Designing a nanobody against a Vibrio galatheae fimbrial protein

The chemical problem at this site is that it offers few large side chains to grip. It is mostly serine, threonine, alanine and glycine, with exposed backbone, some larger aliphatic residues and a few charges. A binder has to cover the nonpolar parts while satisfying any polar groups it buries. The target is a fimbrial protein from Vibrio galatheae, possibly just one domain of it, and the binder is a nanobody. Every structure and binding verdict here comes from computation, not experiment.

Target sequence: MCLATTNVYASSDGSITFVGALTEPTCNVSINGQGTNATIRLPSVSARSLAAPGETAGATAFSFSLTDCVGSMNTASAFFEAGSAVDLRSGRLINSGTANNVSLQLRDGSALANVIKVGSAEQVEALTYVDVSSGSADLTYVVEYYAEEMTTPGVVSSTVTYSIQYK

Starting nanobody: EVQLVESGGGLVQPGGSLRLSCAASGFTFSDYSMSWVRQAPGKGLEWVSYIIDSGDLTNYADSVKGRFTISRDNSKNTLYLQMNSLRAEDTASYYCARGDSPDTRGGVWGQGTLVTVSS

Predicted complex (target, then binder):
Amino acid sequence: MCLATTNVYASSDGSITFVGALTEPTCNVSINGQGTNATIRLPSVSARSLAAPGETAGATAFSFSLTDCVGSMNTASAFFEAGSAVDLRSGRLINSGTANNVSLQLRDGSALANVIKVGSAEQVEALTYVDVSSGSADLTYVVEYYAEEMTTPGVVSSTVTYSIQYK
Amino acid sequence: EVQLVESGGGLVQPGGSLRLSCAASGFTFSDYSMSWVRQAPGKGLEWVSYIIDSGDLTNYADSVKGRFTISRDNSKNTLYLQMNSLRAEDTASYYCARGDSPDTRGGVWGQGTLVTVSS
Repeated sequence: MCLATTNVYASSDGSITFVGALTEPTCNVSINGQGTNATIRLPSVSARSLAAPGETAGATAFSFSLTDCVGSMNTASAFFEAGSAVDLRSGRLINSGTANNVSLQLRDGSALANVIKVGSAEQVEALTYVDVSSGSADLTYVVEYYAEEMTTPGVVSSTVTYSIQYK
Repeated sequence: EVQLVESGGGLVQPGGSLRLSCAASGFTFSDYSMSWVRQAPGKGLEWVSYIIDSGDLTNYADSVKGRFTISRDNSKNTLYLQMNSLRAEDTASYYCARGDSPDTRGGVWGQGTLVTVSS
């Protein structure tokens, strides 16, 4: 089981920080080439594109590069942890920025119709596991703006911690 | 008015190719992910392919992987589906949709274009 620590930072257009700690190293992890902690920047979108509940916009891919994998393991997935920036009822990330009525939603990049319920143990069964038996793999996810209600302009920022689940 | 208009369908022999287009208007096309769905005669809607806003990430249903290619040109507000190696089971009405599904979740989708694959 990995312990994760959270780094706090600020961003202009939206960001997610991932922090992990491993007691049994299995793969090296780098997210979008930024090491184990990354900032993912979403594009600026019009609040008019997020005018009604359930609308999404600004979908942005990010990837975990797993390398130098050691040990007897076949497949891997990220697990996005519960925390203070996670709304456990919805599984979305809470905006700490100034924009109102907007959250961040994650999707499985290997099955984009599959919305990730952050913080939920359902992820263990629901997310795509990628073969790491060759010693490396990429895990791809998508983050997007999600309208909880009619949104207002402003900064969107959030954080989430993660671990890597092996099968 | 928000509008999606599909075109490019028609009759084609098995093994043939078609390219579908979807012209978008009335909204900021580049802000949204897009999908193709299809409906075979007498069947429900089947998701075919998905592309995120930027075009950098795509997914396909297993039944079309390796044969179909989704793409978009955000400067022309147009979504495309290149369909190669067509099979009789690809016969369906094809719809483009804003987002991951056309059916109930804020569904913005077109009138469809019919593809018939017949020998």

Numbering runs sequentially along each chain, with no antibody scheme. In the starting model, the binder's CDR1 meets the target around Ser49, CDR2 lies across target Ala59, Ala61 and Leu112, and CDR3 reaches target Arg107. Each mutant is built from and compared with the parent, meaning the best design so far. Substitutions always refer to the binder.

What L57I does, basically, is cut predicted binding sharply. The parent's Leu57, in CDR2, nestles against target Ala61, Gly109, Leu112 and Thr140, whereas the mutant cannot be placed reliably on the target. Isoleucine is just as greasy but branches closer to the backbone, so shape probably matters here. Leu57 stays.

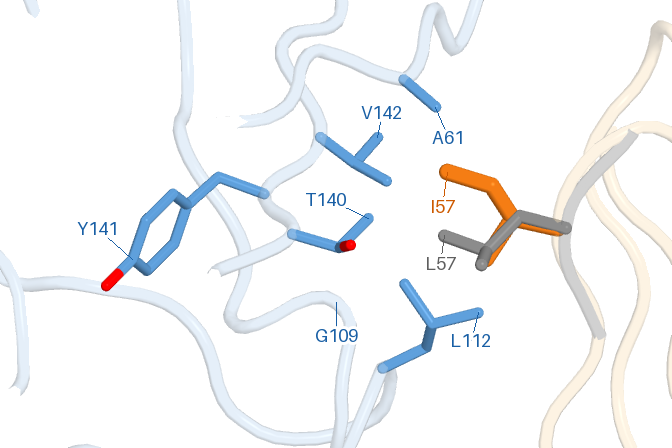
L57I laid onto the parent's pose near target Ala61, Gly109, Leu112 and Thr140, with the old side chain gray, the new one orange and target residues blue. In every panel, a dashed line is a polar contact in that particular model; only those that persist from model to model count as bonds in the text.

Provided D53S is present, the binder's hold is predicted to tighten. Asp53 in CDR2 lies against target Gly58 and Ala59 and hydrogen bonds to their backbone. Serine keeps only the Ala59 bond, while binder Ile52 gains contact with target Leu112. A small hydroxyl plausibly serves this backbone without the cost of stripping water from a carboxylate. This mutant becomes the parent.

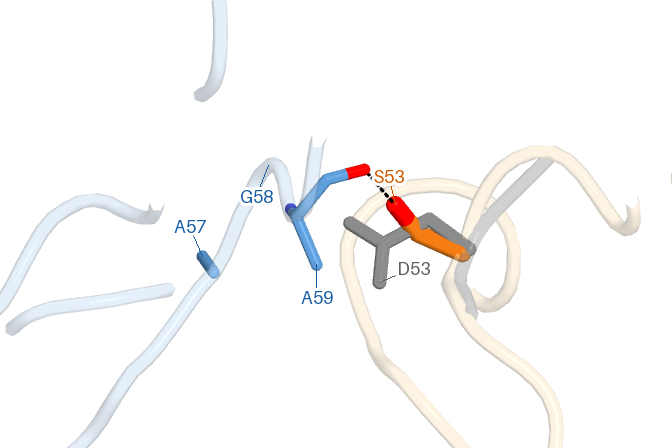
D53S beside target Ala57, Gly58 and Ala59.

Checked in silico, D100L looks like an upgrade. In CDR3, Asp100's salt bridge to target Arg107 gives way to leucine resting against both Arg107 and Leu112. Binder Arg98 also loses its salt bridge to target Glu55, but binder Asp31, Tyr50 and Ile52 gain contacts with the target's Ser46 backbone, Ala113 and Ala61, respectively. Arginine has a substantial nonpolar stem, and covering it along with Leu112 seems worth more than exposed ion pairs. Leu100 is carried forward.

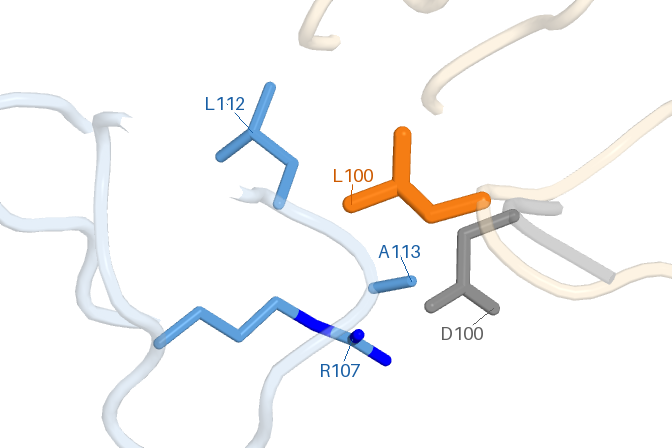
D100L with target Arg107, Leu112 and Ala113.

After I52G, the binder shows a large loss in predicted affinity. Ile52 in CDR2 spans target Ala59, Thr60, Ala61 and Leu112, and with glycine no dependable bound arrangement emerges. Removing the side chain presumably leaves a hole in the nonpolar contact and loosens the loop. The parent keeps Ile52.

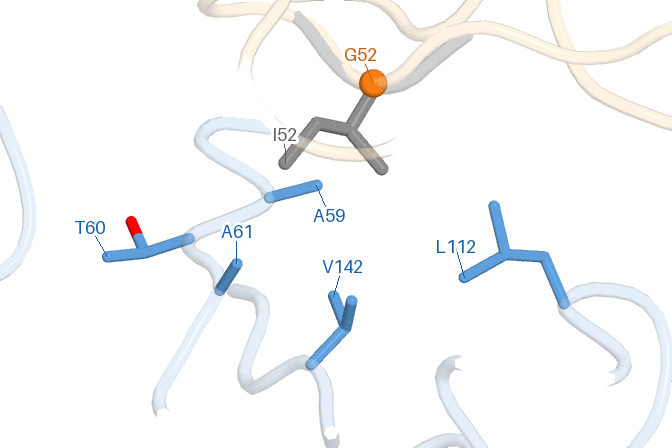
I52G laid onto the parent's pose, with target Ala59, Ala61 and Leu112.

What F29L/L57G/L100G does is greatly reduce modelled binding. Phe29 in CDR1 has no persistent target contact, but the two leucines flank target Leu112, and the mutant finds no convincing position. Losing both is a likely cause, though a triple mutant cannot assign blame. None of the substitutions is kept.

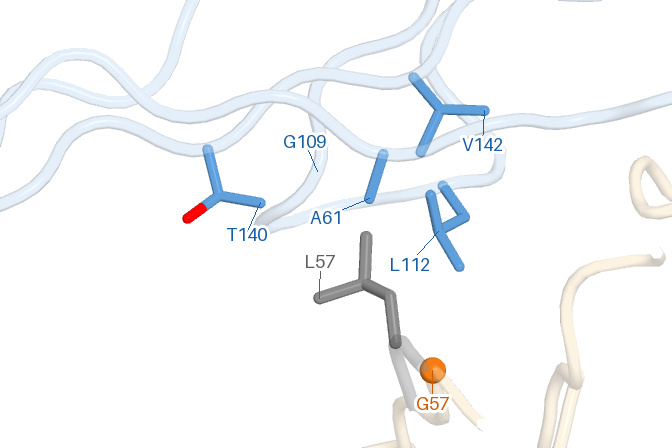
The L57G substitution with target Ala61, Gly109, Leu112 and Thr140.

With I52L present, the hold is expected to loosen. Leucine touches the same target residues as Ile52 (Ala59, Thr60, Ala61 and Leu112) and adds Val142, so the contacts alone do not explain the decline. Isoleucine's branching may simply fit or brace CDR2 better, and it stays.

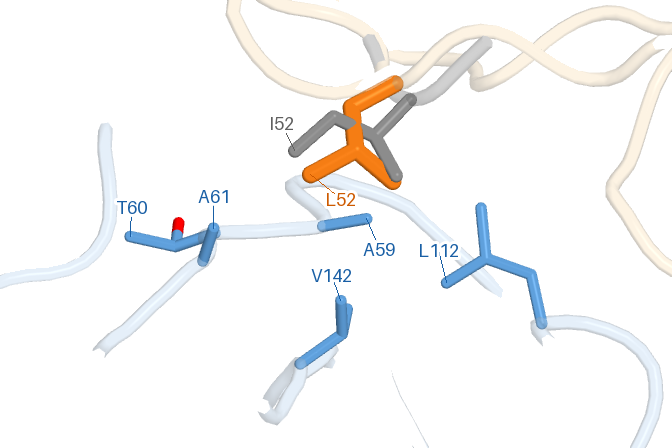
I52L among target Ala59, Thr60, Ala61, Leu112 and Val142.

Y32H comes out of the calculation as an upgrade. In this parent, Tyr32 in CDR1 only leans on target Ser49. Histidine keeps that contact and hydrogen bonds to Ser49 and the target's Thr56 backbone. Binder Arg98 regains target Glu55 and binder Ser101 bonds to target Arg107, although binder Ile52 loses target Ala61. The smaller ring, able to donate and accept hydrogen bonds, appears well suited to this polar edge. His32 joins the parent.

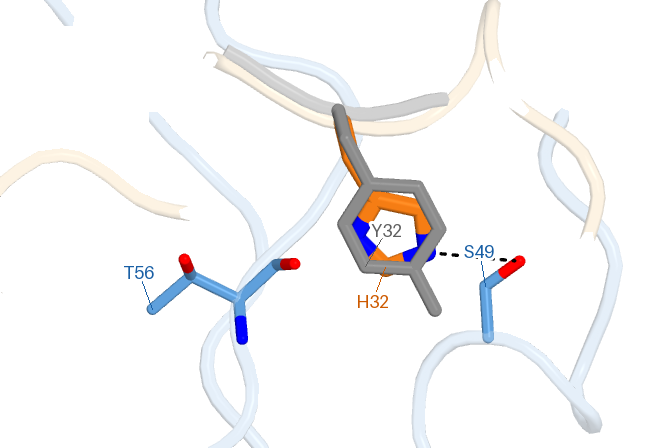
Y32H next to target Ser49 and Thr56.

After R105N, predicted affinity falls far below the parent's. Arg105 in CDR3 has no lasting target contact, while asparagine hydrogen bonds to the side chain and backbone of target Thr56. Meanwhile, binder Tyr50, Ile52 and Asn59 lose their respective contacts with target Ala113, Leu112 and the Ala111 backbone. The new bonds may come with a shift that pulls CDR2 off its patch. Arg105 is retained.

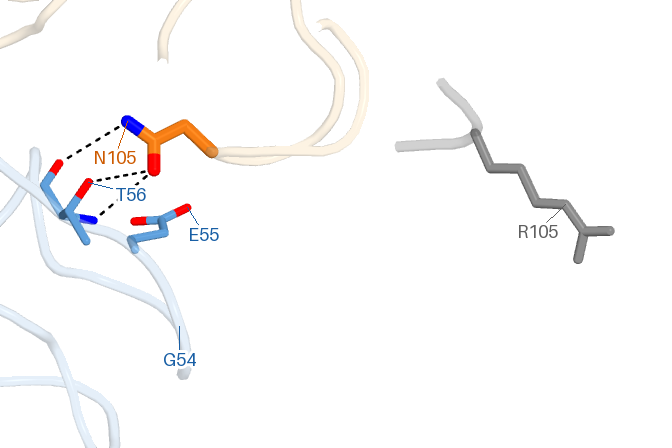
R105N near target Gly54, Glu55 and Thr56, with the parent laid onto the mutant's pose.

What D31G does is take away much of the predicted binding. Asp31 in CDR1 touches target Val45 and Ser49, hydrogen bonds to Ser49 and the Ser46 backbone, and pairs its own backbone with target Gly58. The glycine mutant has no trustworthy docked structure. Glycine could in principle keep the backbone pairing, which suggests the side chain is what anchors this loop. Asp31 stays.

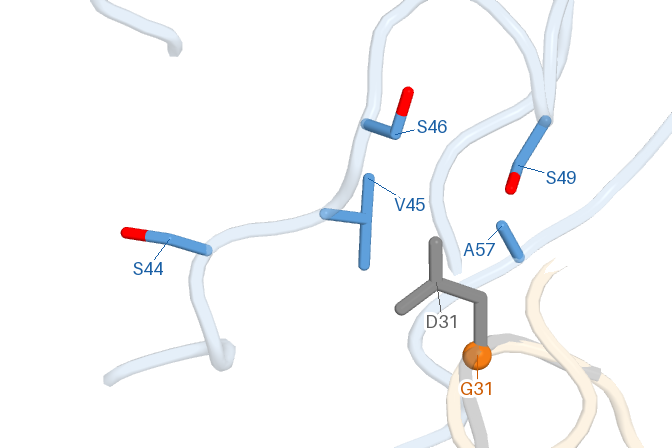
D31G laid onto the parent's pose, with target Val45, Ser46 and Ser49.

Provided L57R is present, the modelled hold loosens drastically. Leucine's fit against target Ala61, Gly109, Leu112 and Thr140 is replaced by no clear binding mode. A long, charged side chain probably mismatches this compact, largely nonpolar spot in both shape and chemistry. The parent is unchanged.

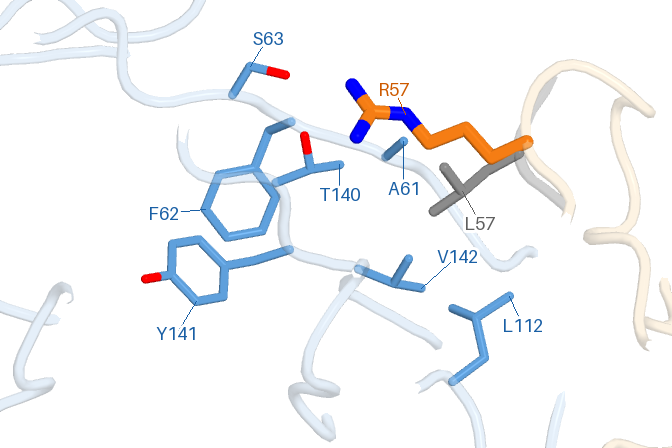
L57R laid onto the parent's pose, with target Ala61, Leu112, Thr140 and Val142.

Checked in silico, T28S looks like a wash. Either residue at this CDR1 position only grazes target Ser46 and Ser49, so threonine's extra methyl group seems to matter little. The parent keeps Thr28.

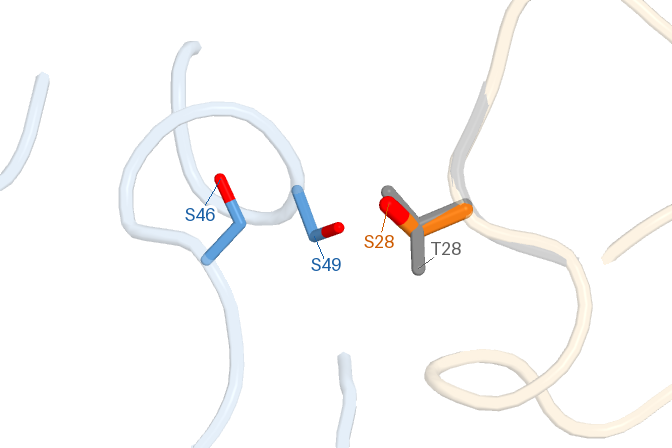
T28S near target Ser46 and Ser49.

After H32Y/I52A/L100G, the binder shows a steep drop in computed affinity. The substitutions remove histidine's bonds to target Ser49 and Thr56 and shrink two side chains that touch target Leu112, and the model cannot settle on a complex. Earlier parents tolerate Tyr32, so the lost nonpolar bulk is the likelier cause, but nothing is isolated here. The mutant is set aside.

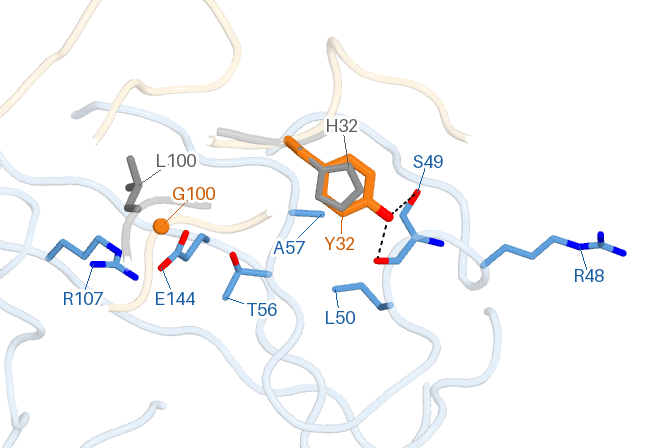
The H32Y and L100G substitutions with target Ser49, Thr56 and Arg107.

What T58I/L100F/S101A does is boost predicted binding. In CDR2, Thr58 brushes target Leu112, while isoleucine makes no regular contact. In CDR3, Phe100 takes over leucine's contacts with target Arg107 and Leu112, and Ala101 gives up serine's hydrogen bond to Arg107. Binder Arg98 loses target Glu55 again. The aromatic ring could cover that surface better, but this mutant alone cannot apportion credit. All three substitutions enter the parent.

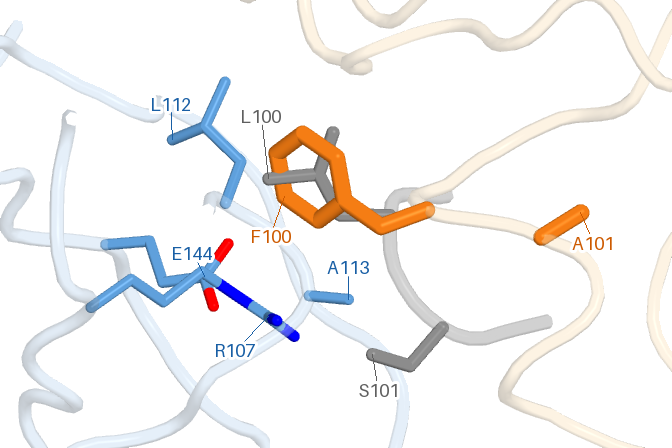
The L100F and S101A substitutions with target Arg107, Leu112 and Ala113.

With F100L present, the predicted hold loosens. Leucine touches target Arg107 and Leu112 just as phenylalanine does, and binder Arg98 even recovers its salt bridge to target Glu55. Since Ile58 and Ala101 remain, this reversion isolates a benefit from Phe100. Its broad, flat face plausibly suits the arginine and neighboring leucine better. Phe100 stays.

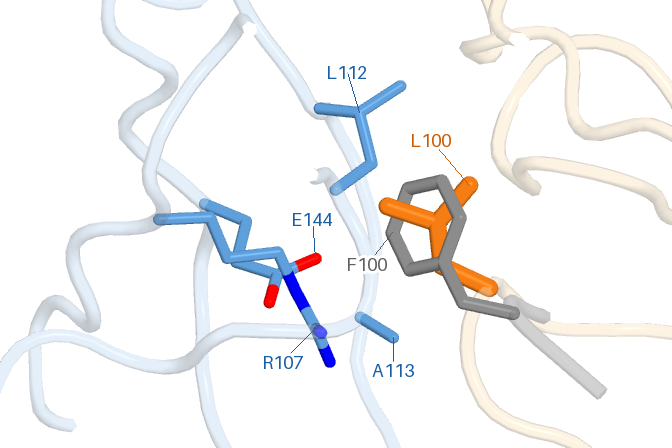
F100L with target Arg107, Leu112 and Ala113.

In silico, D31N looks like a downgrade. Asparagine keeps the contact with target Val45 and the hydrogen bonds to Ser49 and Gly58, but loses the Ser46 backbone bond and the snug fit against Ser49. Binder His32 also lets go of target Ser49. A carboxylate accepts hydrogen bonds at both oxygens, which an amide cannot mimic, and that may hold this part of CDR1 in place. Asp31 is retained.

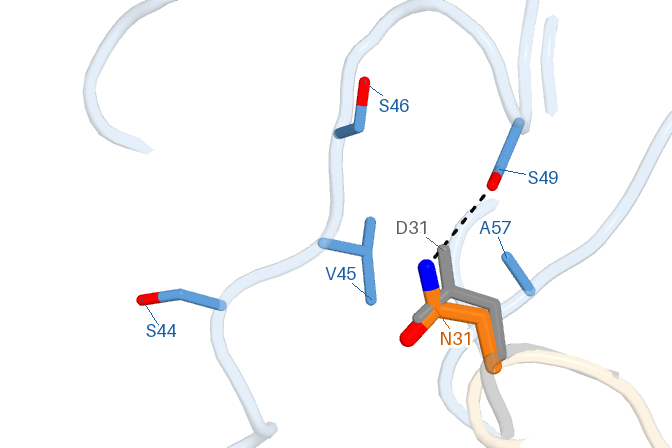
D31N beside target Val45, Ser46 and Ser49.

After H32M/N59I/D103R, predicted affinity is much lower than the parent's. His32 bonds to target Ser49 and Thr56, Asn59 in CDR2 touches target Leu112 and bonds to the backbone of Gly109 and Leu112, and Asp103 in CDR3 only skims target Ala113. The mutant yields no credible complex. Methionine and isoleucine cannot replace those side-chain hydrogen bonds, though the charge reversal could also contribute. None is carried forward.

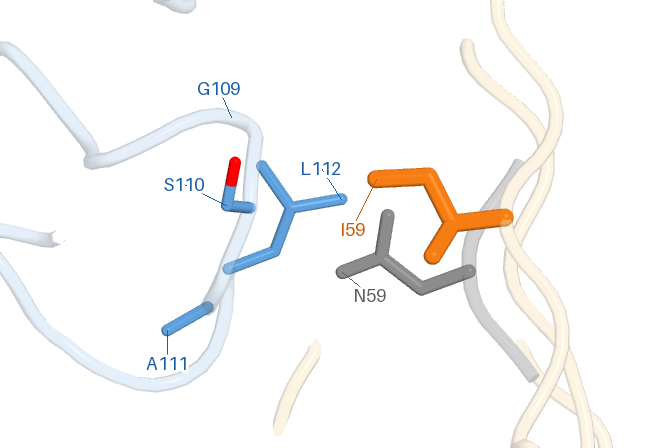
The N59I substitution with target Gly109, Ser110, Ala111 and Leu112.

What L57E does, basically, is reduce modelled binding by a wide margin. Glutamate still reaches target Leu112 and Thr140, and both it and binder Ile52 pick up target Val142, but leucine's contacts with Ala61 and Gly109 disappear. A carboxylate with no salt-bridge partner is probably costly here, and the isoleucine result suggests that losing leucine's shape hurts too. Leu57 stays.

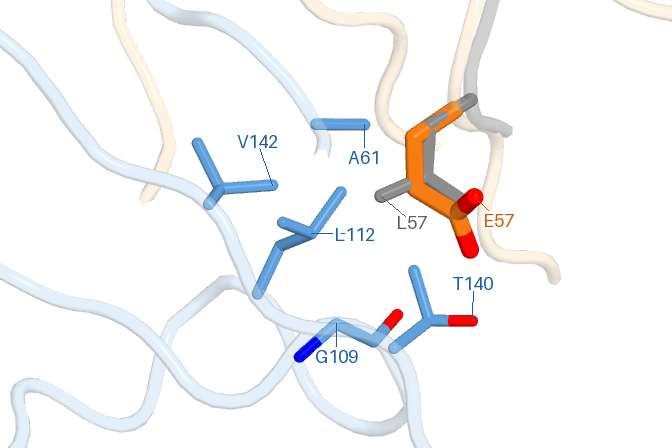
L57E with target Ala61, Gly109, Leu112, Thr140 and Val142.

The best design overall carries Y32H/D53S/T58I/D100F/S101A. It is predicted to bind far better than the starting nanobody, with a confidently modelled interface.

Final nanobody: EVQLVESGGGLVQPGGSLRLSCAASGFTFSDHSMSWVRQAPGKGLEWVSYIISSGDLINYADSVKGRFTISRDNSKNTLYLQMNSLRAEDTASYYCARGFAPDTRGGVWGQGTLVTVSS

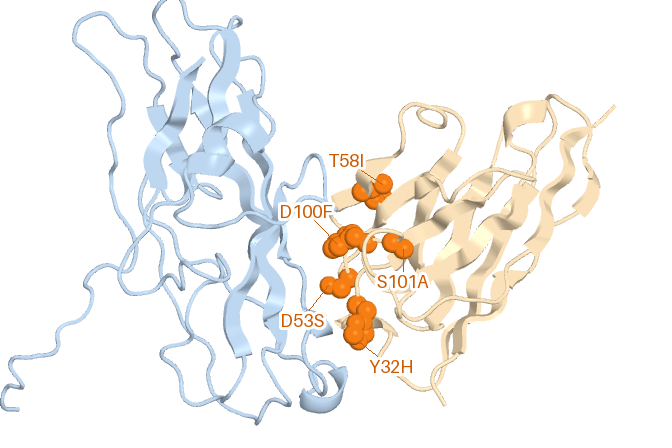
The whole final complex, with the target pale blue, the binder pale orange and side chains that differ from the start as orange spheres.

For this target, the predictions favor a nonpolar grip around its Leu112, supplied by binder Tyr50, Ile52, Leu57 and Phe100. Shape counts: position 52 prefers isoleucine, position 57 prefers leucine, and swapping either for its isomer costs predicted binding. At position 100, facing target Arg107, an aromatic ring does better than leucine, which does better than a salt-bridging aspartate.

Around that core, the models favor compact hydrogen-bonding side chains: binder Asp31 and His32 for the target's Ser46, Ser49 and Thr56, and binder Ser53 for the target's Ala59 backbone. Binder Asn59 bonds to the target loop around Leu112, although it is never tested alone, and the separate value of Ile58 and Ala101 is also unknown. The predictions argue against glycine at 31 or 52, an amide at 31, either charge at 57, and new peripheral hydrogen bonds that come at the expense of the contacts around target Leu112.